Engineer: The target is an MBL fold metallo-hydrolase from a Candidatus Fermentithermobacillaceae bacterium: MEVHCLSVGPLGTNCYIVSSGKDSLVVDPGEDAGEILSVIREKGLSVNAIIVTHGHFDHYIAAGALQEALGAPVYTGADDLSALRDPGWMAEYMPPGYIAPKEIKGLSDGDTVSAGELTFRVISTPGHSPGSVCLYSPGVLLSGDLLFMGSIGRTDLPGGDSRAIRESLVKVGRLPDDTVVYPGHGPSTTIGEEKASNPYMD

The starting binder is a nanobody, numbered sequentially along its chain: QVKLEESGGGLVQAGGSLRLSCAASGRTSSVTEMGWFRQTPGKERELVAAILLVNGLTHYADSVKGRFTISRDNAKSTVYLQMNSLKPEDTAVYYCAARRYGGVPSYWGPGTQVTVSS

Folding the sequences together gives this model.
């Protein structure tokens, strides 16, 4: 498994291209569709799915353009489907030429997302948004905006829930300590490191 | 790391104005949003106003909309809160906060008291 990170857009969203051989997933294509496509072409990858960890604009602005270019399905947590379909409060953040994804499929807790030999279990982790999900494979957690190095997701935007995020953190805190966390923003960390030093994670 | 220092708090009569300042120093490259929270005794801190440092987009709590204005001076690594038409309900400790967008604040100032007398 190879995890390639692109920092995209003005908010520095981590777009992950996760691959095994030629099979790949694109996670959180927040902006810069051209640069994402360049990496896919340079690596000779087939993109099996585009995954949006949660329905905030900085994680999905490029999803529609990538769907058109690649023909790949777009997934997000079922409770965030409406956010991708109707930006609502996020409409003022959409750039000129924004292309909305045409077909979006919902993910539920315990679902599996696959690309060739890659297999991720979907963990529903509401709190930052209602439909926030993490993608787990042994040794790897794509955490979106649940857990960061030294911080956790904010809950003060529409749909945020401070009680729910704490329950979701308990859920991922049960993963093996050596699990590498690839967050939606900032540097990677581990579950063990965050349990030891993150003031928001008890 | 990032150090935040607030100034401009104090006592003011209802209908008056105050301007808060927050200077950031240290390794500010990890910070993409700055803002102000306030806290009254026995309550949780609540967001008052925030500004995205890259493009200047702002967000306000409904209770302060139209009365408060957040602004930035990126050259000075400083954020300002202009508070007009102050009400007794605005009495609180005001905290400057800095974060990477999407997260809870990673850095807090020590707070400055704002007291609005009737």
């Amino acid at each position: 498994m190879e995890v390639h990170c692109l920092s995209v857009g003005p908010l520095g969203t981590n777009c992950y291209i996760v691959s095994s051989g030629k099979d790949s997933l694109v996670v959180d294509p927040g902006e810069d569709a051209g640069e994402i496509l360049s990496v896919i072409r340079e690596k000779g990858l087939s993109v099996n799915a585009i995954i949006v960890t949660h329905g905030h604009f900085d994680h999905y602005i490029a999803a529609g353009a990538l769907q058109e270019a690649l023909g790949a399905p777009v997934y997000t947590g079922a409770d965030d489907l409406s956010a991708l379909r109707d930006p609502g409060w996020m409409a003022e953040y959409m750039p000129p030429g924004y292309i909305a994804p045409k077909e979006i499929k919902g993910l539920s807790d315990g679902d599996t997302v696959s690309a060739g030999e890659l297999t991720f279990r979907v963990i529903s982790t509401p709190g930052h948004s209602p439909g926030s999900v993490c993608l787990y494979s042994p040794g790897v957690l794509l955490s979106g905006d649940l857990l960061f190095m030294g911080s956790i997701g904010r809950t003060d935007l529409p749909g945020g829930d401070s009680r729910a995020i704490r329950e979701s953190l308990v859920k991922v805190g049960r993963l093996p300590d050596d699990t590498v966390v690839y967050p939606g923003h900032g540097p990677s960390t581990t579950i063990g490191e965050e349990k030891a030093s993150n003031p928001y994670m008890d | 790391q990032v150090k935040l220092e607030e100034s401009g708090g104090g006592l003011v009569q209802a209908g008056g104005s105050l301007r808060l300042s927050c200077a950031a120093s240290g390794r500010t490259s990890s910070v993409t949003e700055m803002g102000w929270f306030r806290q009254t005794p026995g309550k949780e801190r609540e967001l008052v106003a925030a500004i995205l440092l890259v493009n200047g987009l702002t967000h306000y709590a409904d209770s302060v909309k139209g009365r408060f204005t957040i602004s930035r001076d990126n050259a000075k690594s400083t954020v300002y809160l202009q508070m007009n038409s102050l009400k007794p309900e605005d009495t609180a400790v005001y905290y400057c906060a800095a974060r990477r967008y999407g997260g809870v604040p990673s850095y807090w100032g020590p707070g400055t008291q704002v007291t609005v007398s009737s």

Where do they meet?

Analyst: Mostly on target loops. The binder's CDR2 rests on Pro10, Leu11 and helical Tyr93. Its CDR3 reaches Leu11, the stretch from Ser151 to Asp156, His185, Gly186 and Tyr200, while Glu33 in CDR1 forms a salt bridge with the target's Arg154. All structures and outcomes here are model predictions, and experiments might show different binding effects.

Engineer: The binder's Arg100, in CDR3, lies against the target's His185 and Gly186. What does R100Q do?

Analyst: It underperforms the starting sequence in silico. No reliable pose emerges, so any reason is tentative, but glutamine may cover that surface less well.

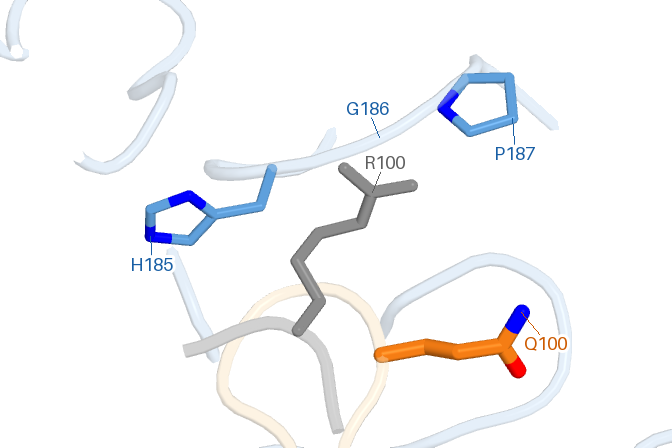
R100Q beside His185, Gly186 and Pro187, with the old side chain gray, the new one orange and target residues blue. These views use one predicted model apiece and draw its polar contacts as dashes; some don't hold up in repeat predictions, and the text doesn't count them.

Engineer: What about R99G with Y101F, both in CDR3? Arg99 pairs with the target's Asp156 but sits near its like-charged Arg154, and Tyr101 touches Leu11.

Analyst: This design is superior by the score and becomes the parent sequence. Gly99 makes no lasting contact, while Phe101 meets the target's Leu11, Phe57 and Leu157 and hydrogen-bonds to Arg154 through its backbone. The binder's Thr32, Leu47 and Leu52 also gain contacts. Relieved charge repulsion and a better hydrophobic fit are both plausible, but neither substitution can be credited alone.

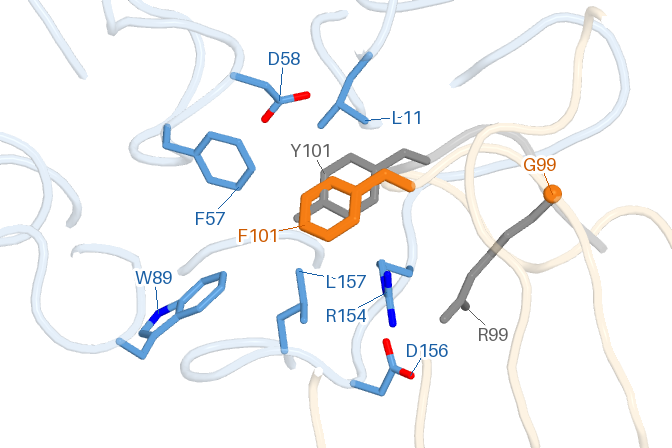
Y101F and R99G with target residues including Leu11, Phe57, Arg154, Asp156 and Leu157.

Engineer: Gly102 in CDR3 shares a backbone hydrogen bond with the target's Arg154. How does G102T fare?

Analyst: It is far inferior to the parent sequence by the score, and the model cannot place it with confidence. A branched side chain may crowd the site or disturb a backbone shape that glycine adopts easily.

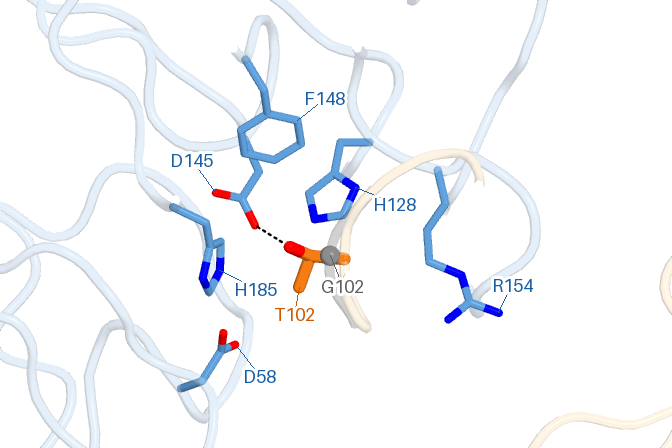
G102T amid the target's Asp58, His128, Asp145, Phe148, Arg154 and His185.

Engineer: In the parent sequence, Arg100 touches the target's His185. And R100H?

Analyst: The two are about level in silico, so arginine stays. His100 contacts Phe148 as well as His185, and the binder's Pro105 and Trp108 gain hydrogen bonds to Tyr200, while its Leu47 leaves Asp156. A full positive charge seems unnecessary here; histidine and arginine may both offer a suitable flat surface.

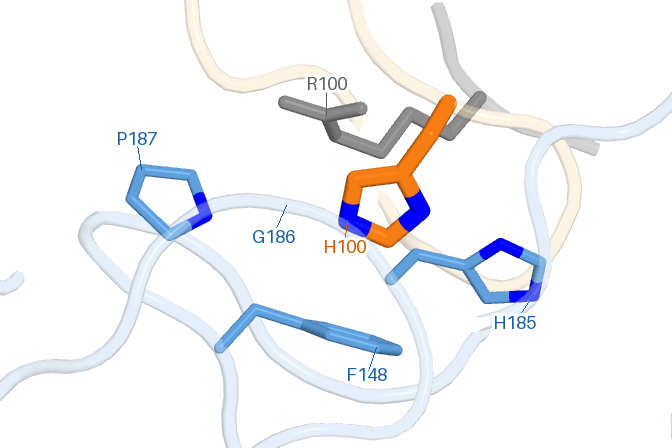
R100H near the target's Phe148, His185, Gly186 and Pro187.

Engineer: Leu52 in CDR2 leans on the target's Tyr93. What happens with L52N?

Analyst: The design underperforms by a wide margin in silico and has no dependable pose. Asparagine is close to leucine in size but polar, so it probably suits this hydrophobic patch poorly.

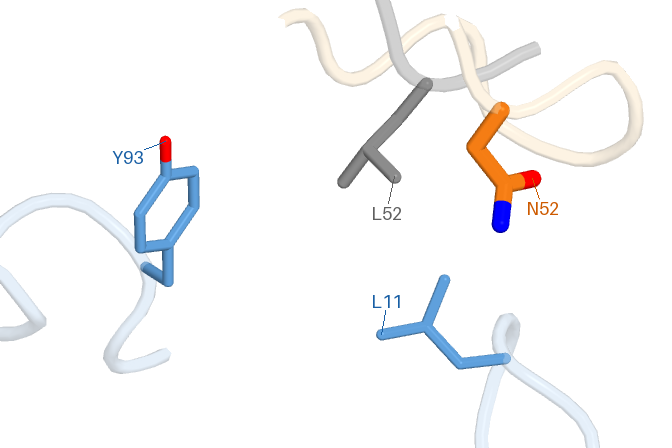
L52N next to the target's Leu11 and Tyr93.

Engineer: Take Gly102 again, with its backbone bond to the target's Arg154. What does G102R give?

Analyst: A design far inferior by the score, with uncertain placement. The target has acidic residues nearby, but any attraction to them apparently cannot make up for adding a side chain.

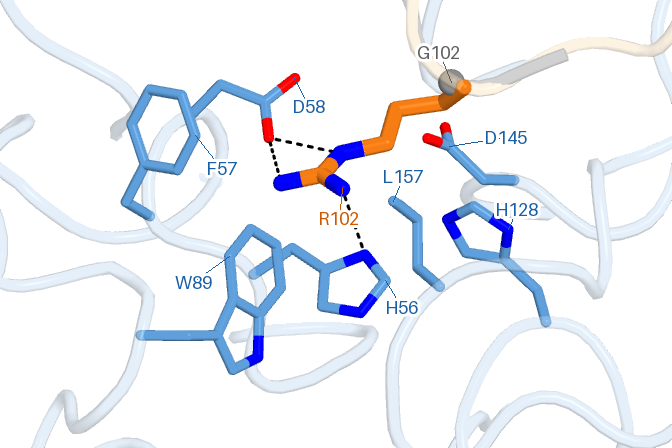
G102R with target residues including His56, Asp58, His128 and Asp145.

Engineer: The binder's Phe101 sits among the target's Leu11, Phe57 and Leu157, its backbone bonded to Arg154. How about F101R?

Analyst: In silico it underperforms heavily, and no trustworthy complex forms. Putting a charge among those nonpolar side chains is likely costly, as is losing the ring.

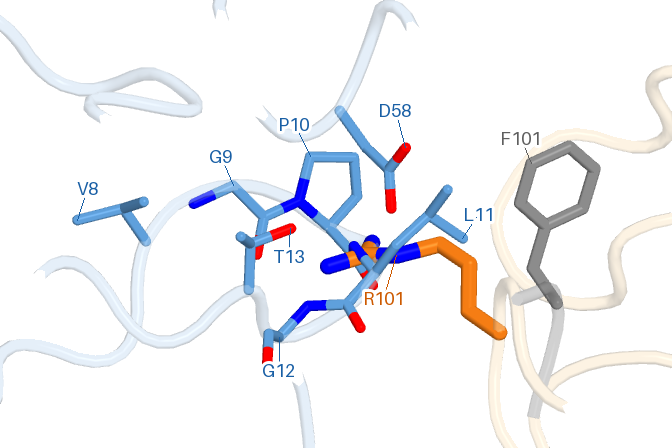
F101R, laid onto the earlier design's pose, near the target's Pro10, Leu11, Gly12 and Asp58.

Engineer: Leu57 in CDR2 contacts the target's Tyr93. What comes of L57P?

Analyst: It outperforms the parent sequence in silico and takes its place. Pro57 keeps the Tyr93 contact, and the binder's His59 now reaches Pro158, although Val104 loses a backbone hydrogen bond to Ser151. Proline may stiffen CDR2 while still presenting a nonpolar face to the tyrosine.

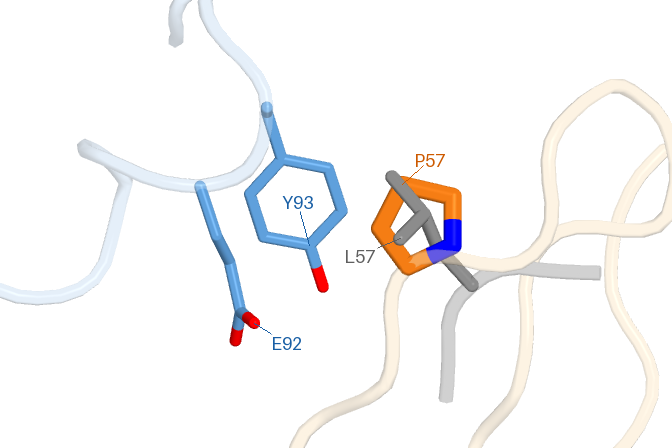
L57P beside the target's Glu92 and Tyr93.

Engineer: Phe101 now touches the target's Asp58 along with Leu11, Phe57 and Leu157, and keeps its backbone bond to Arg154. What about F101I?

Analyst: By the score it is much inferior, with no settled pose. Hydrophobicity alone seems insufficient, since a shorter, branched side chain probably cannot span what the ring does.

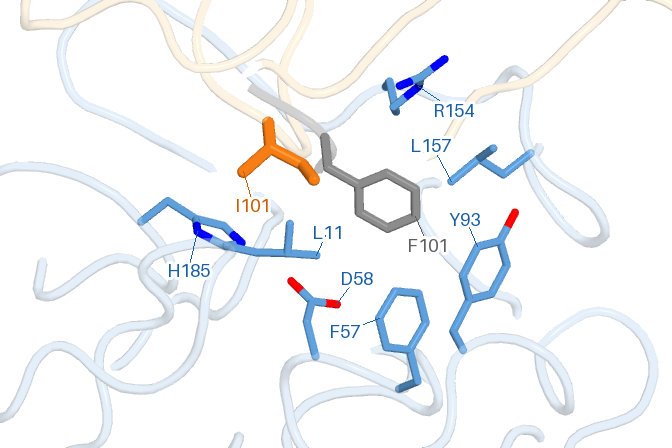
F101I with target residues including Leu11, Phe57, Asp58 and Leu157.

Engineer: In CDR2, Leu52 touches the target's Leu11 and Tyr93, and Val54 touches Pro10. How do L52Y and V54T do together?

Analyst: The pair underperforms in silico. Tyr52 lies against Pro10 and Leu11 and hydrogen-bonds to the Leu11 backbone, but gives up Tyr93, while Thr54 only grazes Pro10. The binder's Pro57, Arg100 and Phe101 gain contacts as Thr32, Leu47 and His59 lose theirs. This suggests a less favorable seating, though either substitution could be responsible.

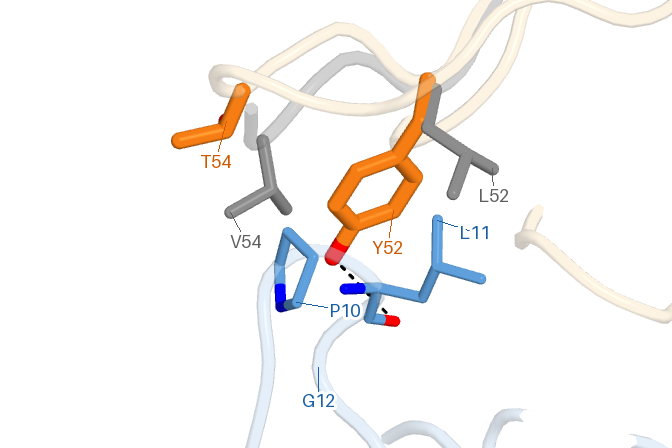
L52Y and V54T near the target's Pro10, Leu11 and Gly12, with the old binder laid onto the new pose.

Engineer: The binder's Pro57 rests on the target's Tyr93. And P57E?

Analyst: That design is far inferior by the score, and its position on the target is unresolved. Glutamate gives up proline's rigidity and nonpolar face, and the target's neighboring Glu92 may repel it.

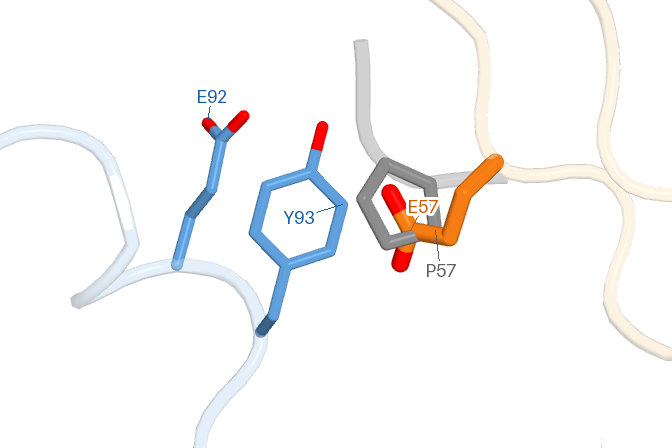
P57E alongside the target's Glu92 and Tyr93.

Engineer: What if L52I is combined with R100G? Leu52 contacts the target's Leu11 and Tyr93, and Arg100 contacts His185.

Analyst: The combination underperforms severely in silico. Ile52 retains only Leu11, and Gly100 has no stable partner. The binder's Val104 and Pro105 gain backbone hydrogen bonds, but Phe101 loses Leu157, and Thr32 and His59 lose contacts too. Thinner packing in both loops may explain it, though their shares cannot be separated.

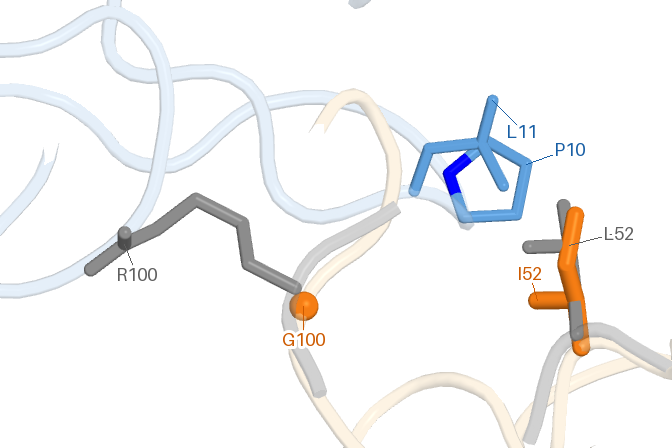
L52I and R100G with the target's Pro10 and Leu11, the old binder laid onto the new pose.

Engineer: Gly103 in CDR3 only brushes the target's Phe148, Ile152, Gly153 and Arg154. What does G103M do?

Analyst: It is superior by the score, and the parent sequence now carries it. Met103 settles against Phe148 and His185, and the binder's His59 adds a contact with Trp89. The flexible, nonpolar side chain probably fills space that glycine leaves empty beside those rings.

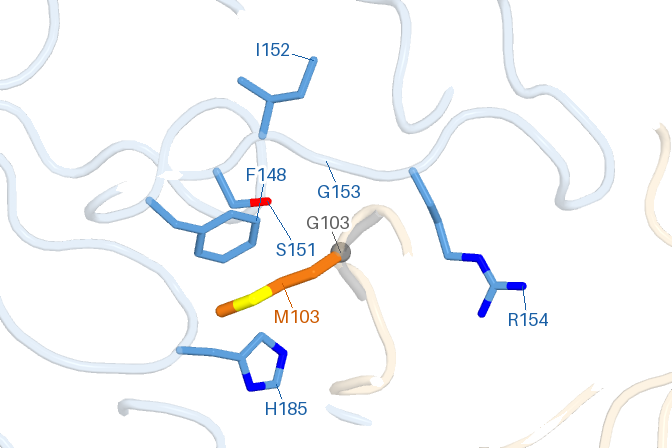
G103M among the target's Phe148, Ser151, Ile152, Gly153, Arg154 and His185.

Engineer: Back at Phe101, against the target's Leu11, Phe57, Asp58 and Leu157, how does F101L compare?

Analyst: It greatly underperforms the parent sequence in silico. Leu101 holds Leu11 and Phe57 but misses Asp58 and Leu157, while the binder's Val104 gains packing against Ile152. As with isoleucine, the likely shortfall is the reach and breadth of an aromatic ring.

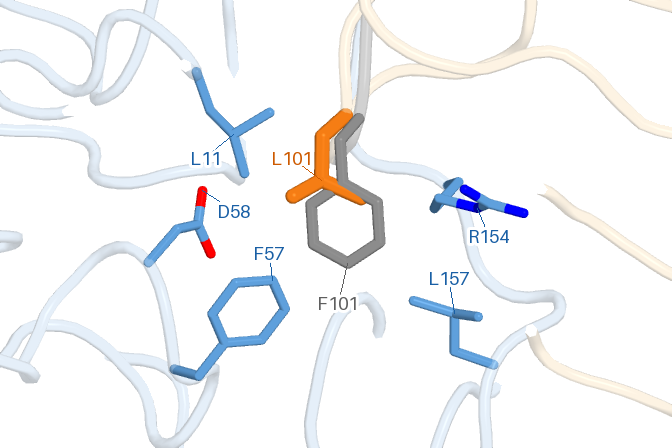
F101L with the target's Leu11, Phe57, Asp58, Arg154 and Leu157.

Engineer: Thr32 in CDR1 skims the target's Leu11. Val104 in CDR3 has a backbone hydrogen bond with Ile152 and lies against Tyr200. What about T32S plus V104P?

Analyst: The design is inferior by the score. Ser32 still skims Leu11. Pro104 touches Ile152, Gly153, Arg154 and Tyr200, but the hydrogen bond is gone, and the binder's Met103 loses His185. Proline has no backbone NH to donate, which may explain the result, although T32S could contribute.

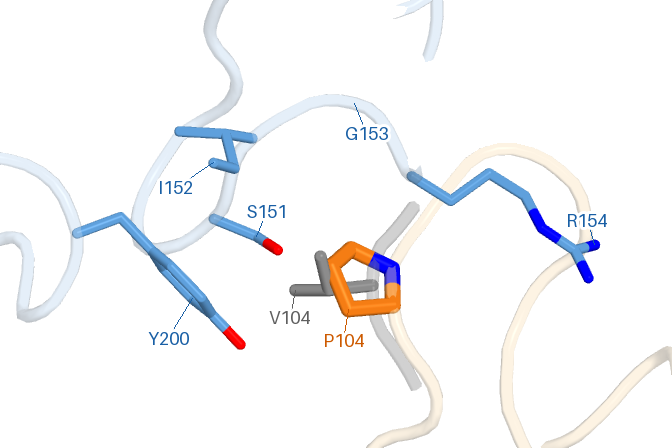
V104P near the target's Ser151, Ile152, Gly153, Arg154 and Tyr200.

Engineer: And G102K with V104F? Gly102 and Val104 pair with the backbone of the target's Arg154 and Ile152, respectively, and Val104 also touches Tyr200.

Analyst: In silico this underperforms by a large margin and yields no credible pose. Lysine fits the pattern of threonine and arginine at 102, so the effect of Phe104 remains unknown.

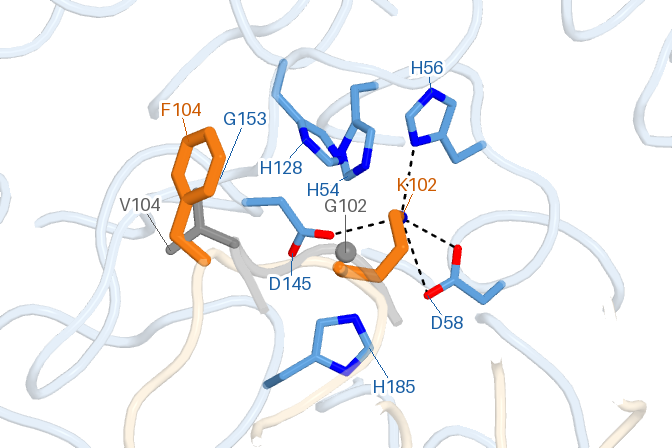
G102K and V104F with target residues including His54, His56, Asp58, Asp145, Gly153 and His185.

Engineer: Which design is best overall?

Analyst: The one carrying L57P, R99G, Y101F and G103M. It is far superior to the starting sequence by the score, and its predicted interface is confident: QVKLEESGGGLVQAGGSLRLSCAASGRTSSVTEMGWFRQTPGKERELVAAILLVNGPTHYADSVKGRFTISRDNAKSTVYLQMNSLKPEDTAVYYCAAGRFGMVPSYWGPGTQVTVSS

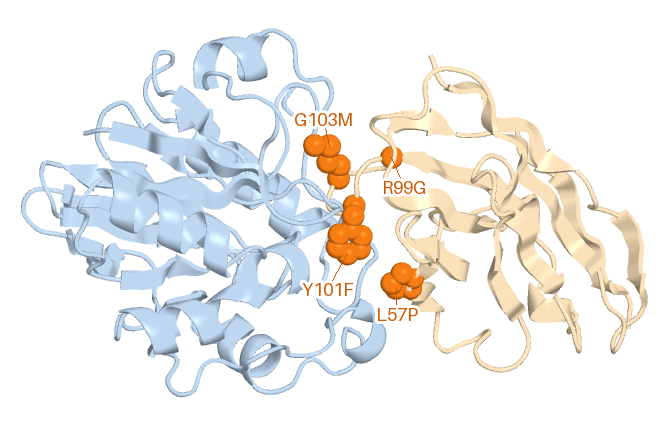
The whole final complex, with the target pale blue, the binder pale orange and side chains that differ from the start as orange spheres.

Engineer: So what does this target want from a binder?

Analyst: The predictions favor a closely fitted CDR3. That means phenylalanine at 101 against the target's Leu11, Phe57, Asp58 and Leu157, glycine at 102 pairing with the Arg154 backbone, and methionine at 103 against Phe148 and His185. Valine at 104 keeps a backbone bond to Ile152 and covers Tyr200. Position 100 accepts arginine or histidine, and glycine at 99 is favored only as tested, alongside Phe101.

In CDR2, they favor nonpolar side chains, with Leu52 on the target's Leu11 and Tyr93, Val54 on Pro10, and Pro57 on Tyr93. Around these, the binder's His59 meets Trp89 and Pro158, Glu33 pairs with Arg154, and framework residues Phe37 and Leu47 touch Asp156, though none of these binder positions is varied.

The predictions argue against a side chain at 102, aliphatic or charged residues at 101, glutamine at 100, asparagine at 52 and glutamate at 57. Proline at 104 and tyrosine or isoleucine at 52 also look unfavorable, with the caveat that each appears only with another substitution.